The target, a phage tail assembly protein, had this sequence: MEFKTKSGKKVVFKDVSIDEKDMLLDSTEYTYKEDGKTIDSLVMANSTITKWIRTGLDGDTSDEFLKTLSMGDRTDIFLALQEYILVGEEKASK

The starting binder, a nanobody, had this sequence: QVQLVESGGGLVQPGRSLRLSCAASGYTISNRTMAWYRQAPGKQRELVASILPLGYTLYADSVKGRFTISRDNGKNTVYLQMNSLKPEDTAVYYCNVMMGDYWGQGTQVTVSS

A model of the two together, with the target as the first chain:
Amino acid sequence: MEFKTKSGKKVVFKDVSIDEKDMLLDSTEYTYKEDGKTIDSLVMANSTITKWIRTGLDGDTSDEFLKTLSMGDRTDIFLALQEYILVGEEKASK
Amino acid sequence: QVQLVESGGGLVQPGRSLRLSCAASGYTISNRTMAWYRQAPGKQRELVASILPLGYTLYADSVKGRFTISRDNGKNTVYLQMNSLKPEDTAVYYCNVMMGDYWGQGTQVTVSS
Repeated sequence: MEFKTKSGKKVVFKDVSIDEKDMLLDSTEYTYKEDGKTIDSLVMANSTITKWIRTGLDGDTSDEFLKTLSMGDRTDIFLALQEYILVGEEKASK
Repeated sequence: QVQLVESGGGLVQPGRSLRLSCAASGYTISNRTMAWYRQAPGKQRELVASILPLGYTLYADSVKGRFTISRDNGKNTVYLQMNSLKPEDTAVYYCNVMMGDYWGQGTQVTVSS
């Protein structure tokens, strides 16, 4: 799936494997509501963002490519990947 | 067609609160990544807050603890509750659909004595 960041950078999302999805979930830190088991928010660590990007993008994910992305671009990609990988894209256009 | 309509902006004194609304039509916002961006004159547009699938939230450091993003799926509307407003929060605020290129028209928030 093609995705364009709000600054206009174009990337392609790949369909990740079950193992890749499990690795992403296992490595991601969350905060929890007062019940201690309902997720409240994601912890935005730079290494976590990078891991999601490297796993979720098709094509070039080298350090050289990632350095061309601003923090705004990396954040946009990360936020879109949360929906694409965890929920999957519904066919909502119809 | 997809439409996003922002409302709730205005002129307020520092320390006051505003609640922004973004009503969506032609697009169901449940389990979608929705975001508020803002742009002050002469500055780049920046992410303020996002609400992710399953209700997870994320905030820019500059607003964390003061702003709260939420959504009402029954009204197909996203909200931004802005408390303890500062002059630095003065900007046009835009509602956005992350996975699509859909933006609202923006609503002006001005925080001034």

The site combined a helical face of the target, including Leu79, Ala80, Gln82 and Glu83, with a strand from Asp40 to Leu42 and a loop bearing Lys6. The binder's CDR1 and CDR3 loops met the helical face, CDR2 reached from helix to strand, and CDR3 and framework residues surrounded target Lys6. Numbering is sequential along each chain and follows no antibody scheme. All structures and binding changes were computed predictions, not laboratory measurements.

The first variant, Y56W+T57H+M98I, gave a predicted gain in affinity and became the running best. In CDR2, Trp56 kept the tyrosine's contacts with target Tyr30, Ile39 and Leu42, and its larger ring also reached Leu25. His57 extended the backbone pairing from target Asp40 to Leu42 and rested against Ser41. In CDR3, Ile98 still covered target Leu79 and Ala80 but lost a backbone hydrogen bond to Lys6. No single substitution could be credited.

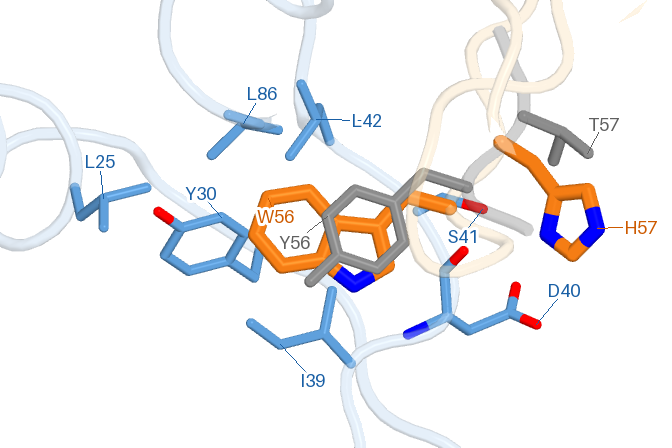
Y56W and T57H are shown near target Leu25, Tyr30 and Ile39 to Leu42, with old side chains in gray, new ones in orange and target residues in blue. In every panel, a dashed line is a polar contact in that particular model; the discussion ignores those that don't recur across predictions.

The T33S+Y59I+I98L variant was modelled to engage the target far less strongly than the running best did. In CDR1, Ser33 kept the backbone hydrogen bond to target Glu83 but lost the side-chain one. Ile59 gave up CDR2's glancing contacts with target Ser41 and Met44, while Leu98 met the same partners as isoleucine. These modest changes did not readily explain so large a loss.

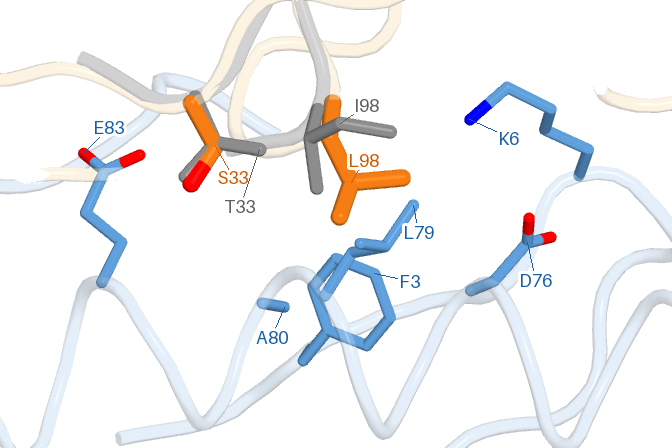
I98L and T33S are shown with target Leu79, Ala80 and Glu83.

N96L seemed not to matter for predicted binding and was not kept. This CDR3 position exchanged a hydrogen bond to target Lys6 for packing against it, and binder Ile98 gained a backbone hydrogen bond to the same lysine. The changes may have offset one another.

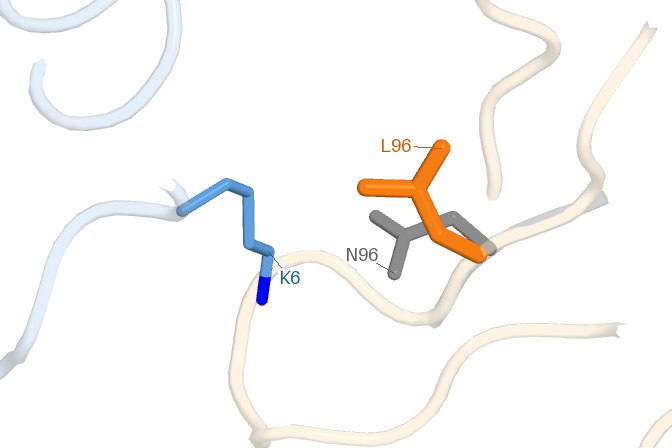
N96L is shown beside target Lys6.

T33R+P53N+M99R was a computed loss for binding. Arg33 hydrogen-bonded to target Gln82, and Arg99 in CDR3 formed salt bridges with target Glu83 and Glu89. However, Asn53 in CDR2 abandoned the proline's packing against target Glu83 and Val87, and binder His57 lost its bonds to the backbone of target Asp40. The added charge pairing apparently did not compensate.

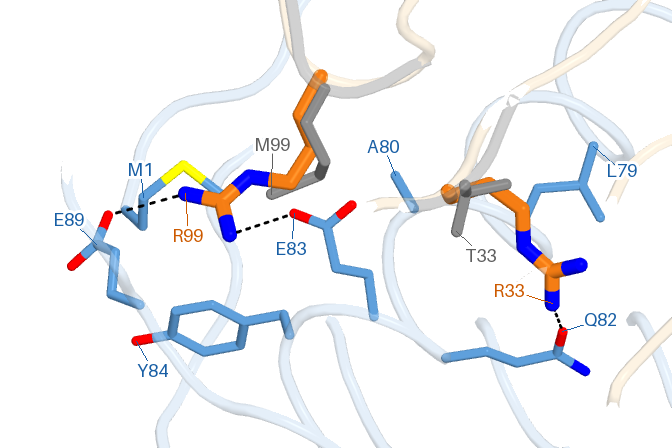
M99R and T33R are shown with target Gln82, Glu83 and Glu89.

For T33I+I98L, the prediction was a large loss in affinity. Thr33 had hydrogen-bonded to target Glu83, and Ile98 had covered target Leu79 and Ala80. The variant could not be placed reliably on the target, so there were no new contacts to interpret. It shared I98L with an earlier large loss, which cast suspicion on leucine without isolating it.

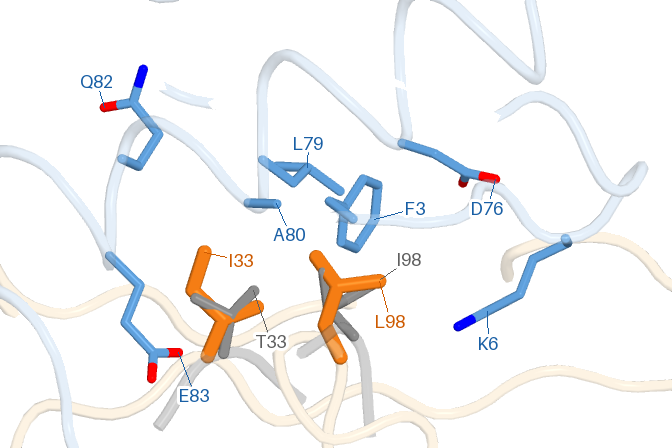
I98L and T33I are shown near target Leu79, Ala80, Gln82 and Glu83.

The P53I variant was predicted to engage the target about as strongly as the running best did, and was set aside. Isoleucine retained the proline's contacts with target Glu83 and Val87 and added Leu86, while binder Trp56 lost touch with target Leu25. A second nonpolar side chain thus appeared acceptable on this part of the helix.

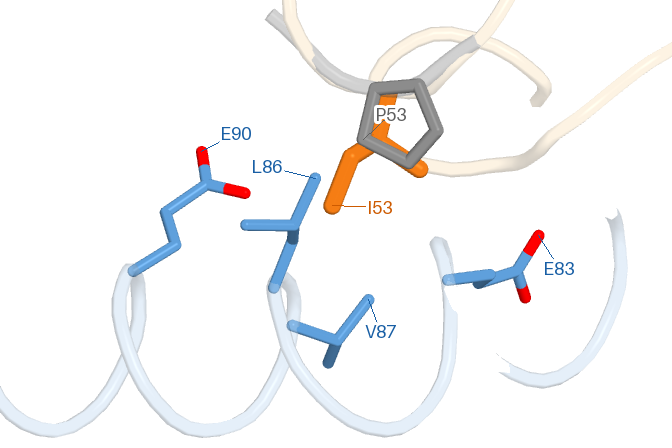
P53I is shown with target Glu83, Leu86, Val87 and Glu90.

R32Y seemed to hurt modelled binding. Arg32 in CDR1 had both lain against target Glu83 and formed a salt bridge with it, whereas tyrosine only grazed that residue. A neutral ring cannot supply the complementary charge, and new CDR3 contacts with target Lys6 evidently did not make up the difference.

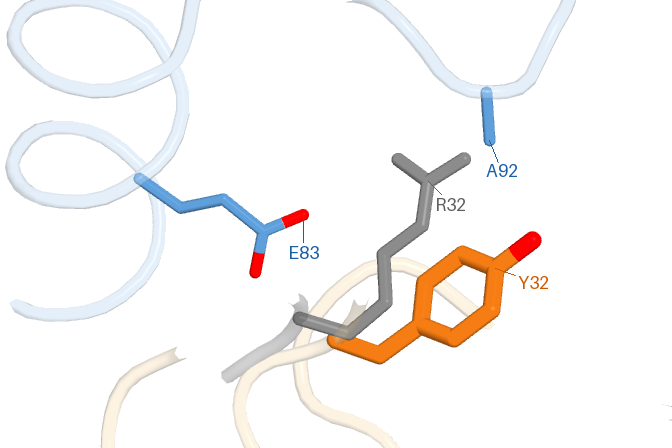
R32Y is shown with target Glu83 and Ala92.

M99I was a predicted gain for binding and joined the running best. Ile99 kept the contacts with target Met1, Ala80 and Glu83 but not Tyr84. Nearby, binder Thr33 exchanged its side-chain hydrogen bond to target Glu83 for one to the backbone of Leu79, and binder Pro53 reached target Gln82. A branched side chain, less flexible than methionine, may have seated the loops better, although the contacts alone did not establish this.

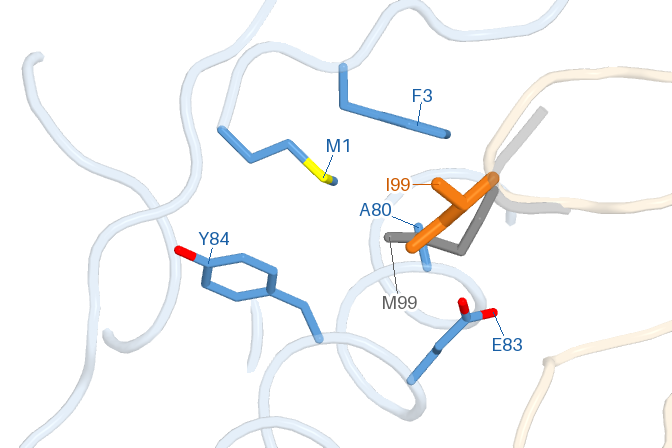
M99I is shown among target Met1, Ala80, Glu83 and Tyr84.

The prediction for R32W was a large loss in affinity. The substitution removed the arginine that paired with target Glu83, and no dependable binding geometry emerged. Together with the tyrosine result, this suggested that position 32 needed a positive charge or a flexible shape that aromatic rings lacked.

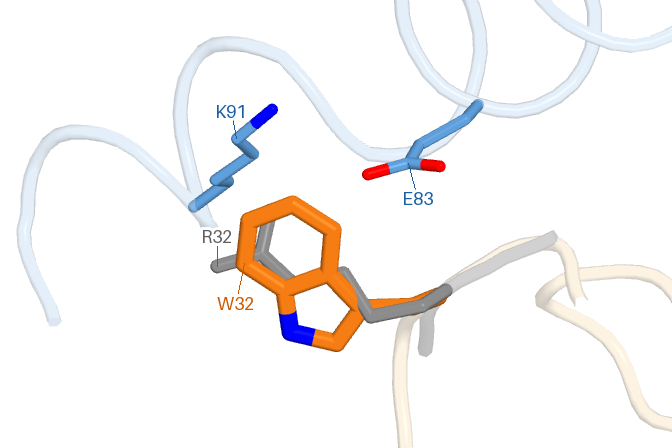
R32W is shown with target Glu83 and Lys91.

The Y59S+D101E variant was computed to engage the target less strongly than the running best did. Asp101 in CDR3 had formed a salt bridge with target Lys6, but glutamate only brushed Lys4 and Lys6. The charge was unchanged, so the extra length probably misplaced it. Ser59 also lost a faint contact with target Ser41 and may have contributed.

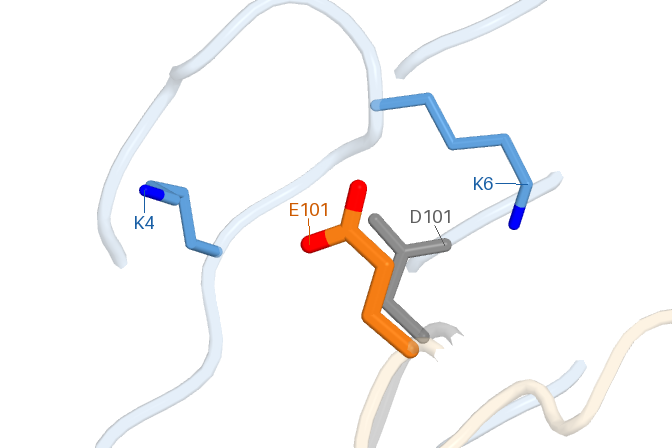
D101E is shown beside target Lys4 and Lys6.

I98F seemed to hurt predicted binding severely. The ring added target Phe3 and Asp76 to the existing contacts with Leu79 and Ala80. Yet binder Thr33 and framework Leu47 lost their hold on target Leu79, while binder Leu52 and Leu58 moved onto it. The extra bulk may have displaced a better fit, showing that a side chain can touch more of the target without improving the design.

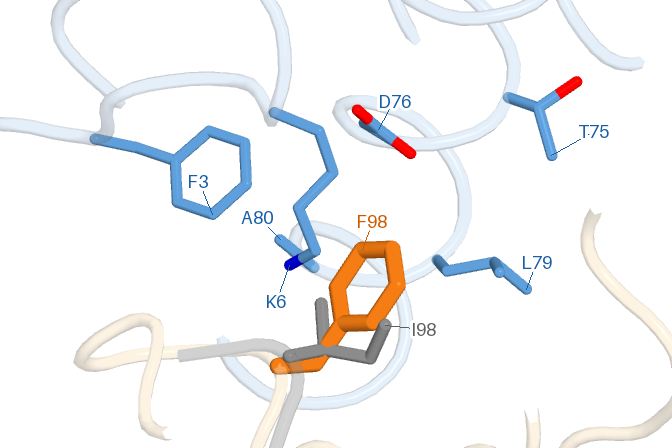
I98F is shown with target Phe3, Asp76, Leu79 and Ala80.

T33V+I99V was a modelled gain for binding, and both substitutions were carried forward. Valine resembles threonine with a methyl in place of the hydroxyl. Val33 accordingly lost the hydrogen bond to target Leu79, but it packed against Leu79, Gln82 and Glu83 and kept its backbone bond to Glu83. Val99 released target Met1 while retaining Ala80 and Glu83, and binder Leu54 reached target Glu90. Closer packing along the helix was a plausible cause, though neither substitution was tested alone.

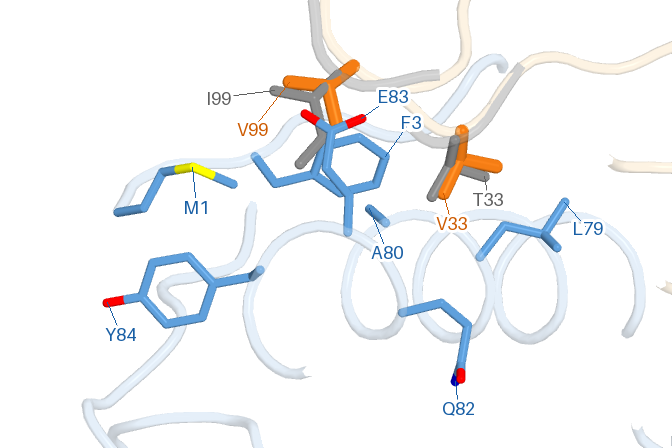
T33V and I99V are shown with target Met1, Leu79, Ala80, Gln82 and Glu83.

For R32P+Y59S, a large loss in affinity was predicted. Pro32 scarcely reached target Glu83 and could not form the salt bridge, while Ser59 again lost the light contact with target Ser41. The result agreed with the other replacements of Arg32, although proline's backbone constraint or the serine could also have mattered.

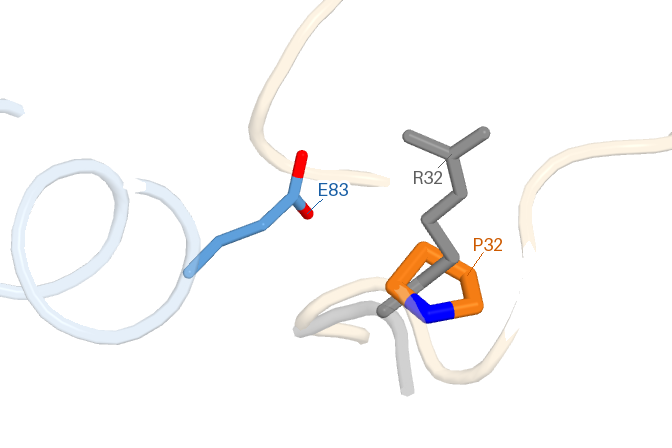
R32P is shown beside target Glu83.

The S50A+L52I+Y59R variant was modelled to engage the target far less strongly than the running best did. Within CDR2, Ala50 settled against target Leu79 and Arg59 gained a salt bridge with target Asp40, but Ile52 lost target Leu42 and kept only Gln82. Binder Val33, Leu47 and Leu54 also lost helical contacts. Once more, a new salt bridge apparently failed to offset disturbed packing.

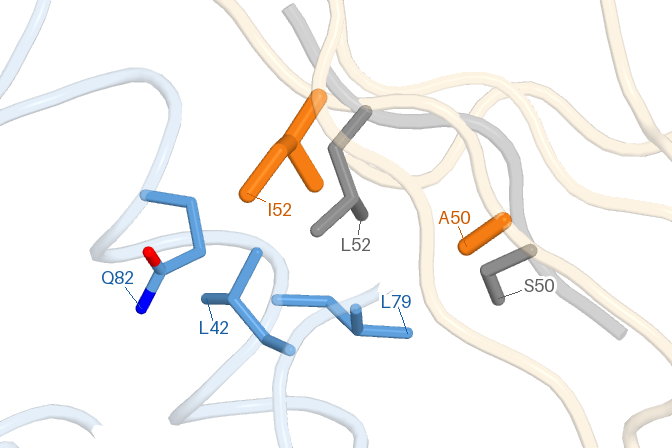
L52I and S50A are shown with target Leu42, Leu79 and Gln82.

W56Y+I98V seemed to hurt computed binding. Trp56 had spanned target Leu25, Tyr30, Ile39, Leu42 and Leu86, whereas tyrosine reached only Ile39 and Leu42. Val98 kept target Leu79 but lost Ala80. Both smaller side chains covered less nonpolar surface, and either could have been responsible.

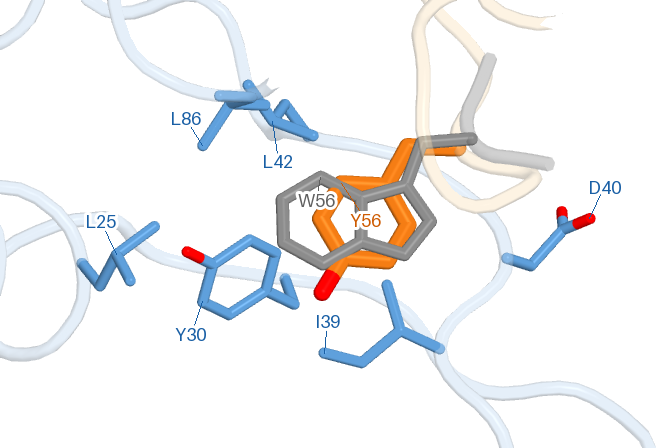
W56Y is shown among target Leu25, Tyr30, Ile39, Leu42 and Leu86.

V33T+I98M+V99I was a large predicted loss for binding. Thr33 regained its hydrogen bond to the backbone of target Leu79 but stopped packing against Gln82 and Glu83. Met98 and Ile99 reached target Phe3 and Met1, respectively, while CDR2 lost contacts with target Phe78, Leu86 and Glu90. This return to earlier residues suggested that fit along the helix mattered more than reach toward the target's amino terminus.

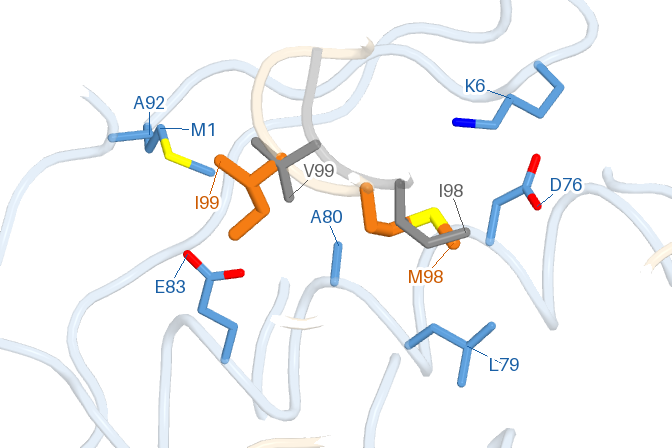
I98M and V99I are shown with target Met1, Leu79, Ala80 and Glu83.

H57T gave a predicted loss in affinity. Threonine preserved the backbone pairing with target Asp40 and Leu42, but replaced histidine's side-chain bond to Asp40 and its packing against Ser41 with a hydrogen bond to Ser41. Neighbouring binder Leu58 shifted from target Phe78 to Leu79. The histidine side chain therefore appeared to contribute beyond the strand pairing itself.

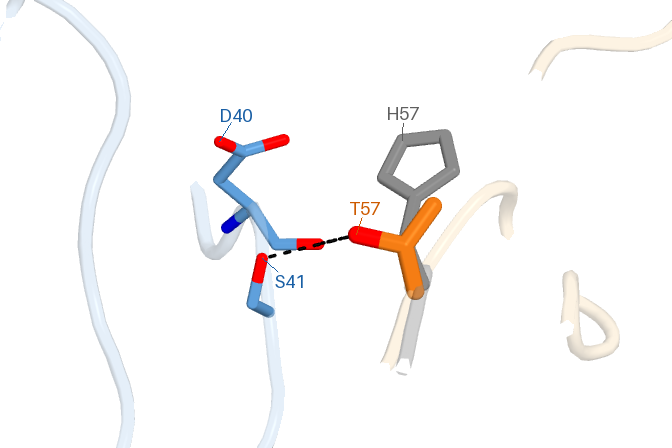
H57T is shown beside target Asp40 and Ser41.

The W56F+H57T variant was predicted to engage the target far less strongly than the running best did. Phe56 lost target Leu25 and Leu42, and Thr57 retained only part of the hydrogen bonding to target Asp40. The loss exceeded that of H57T alone, suggesting that tryptophan's broad ring both covered the nonpolar patch and helped to steady the adjacent strand.

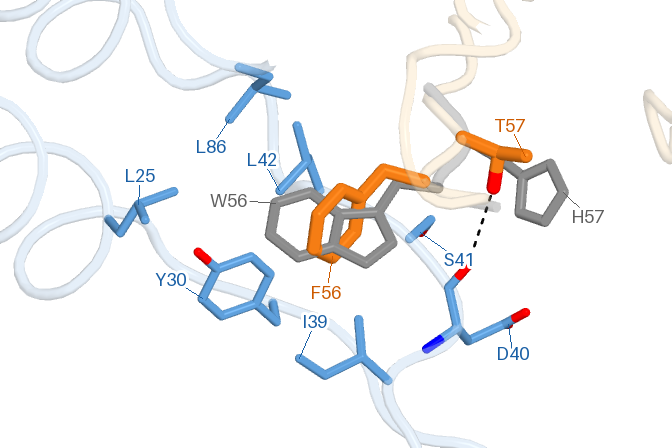
W56F and H57T are shown near target Leu25, Tyr30, Ile39 to Leu42 and Leu86.

The best design overall carried T33V+Y56W+T57H+M98I+M99V. It was predicted to bind far better than the starting nanobody, with a confidently modelled interface, and had this sequence: QVQLVESGGGLVQPGRSLRLSCAASGYTISNRVMAWYRQAPGKQRELVASILPLGWHLYADSVKGRFTISRDNGKNTVYLQMNSLKPEDTAVYYCNVIVGDYWGQGTQVTVSS

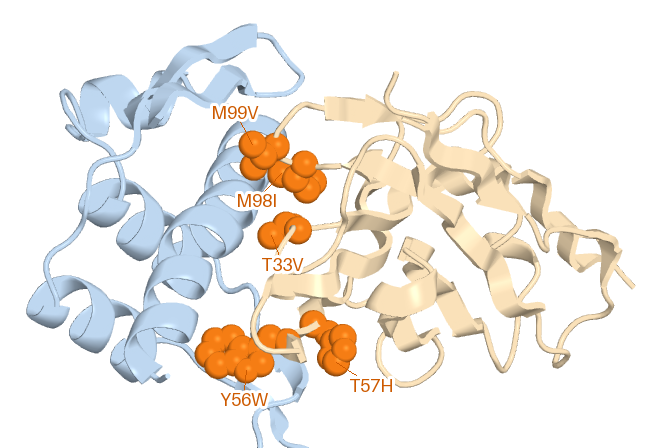
The final complex is shown with the target in pale blue, the binder in pale orange and the side chains that differ from the start as orange spheres.

Taken together, the predictions favored a binder that held both the target's strand and its helical face. At the strand, they favored a broad aromatic residue, Trp56, over the patch formed by target Leu25, Tyr30, Ile39, Leu42 and Leu86, with His57 supplying backbone pairing and a side-chain bond to target Asp40. At the helix, they favored compact, branched, nonpolar side chains: Val33, Ile98 and Val99 around target Leu79, Ala80 and Glu83, although much of that evidence came from combined substitutions. Binder position 53 accepted proline or isoleucine, and position 96 accepted asparagine or leucine. The favored charge pairs joined binder Arg32 to target Glu83 and, less certainly, binder Asp101 to target Lys6.

The predictions disfavored replacing binder Arg32 or His57, placing a bulky ring at position 98, and combinations that shrank the ring at 56, put leucine at 98 or lengthened the acid at 101. Variants that gained salt bridges while losing established packing also fared poorly.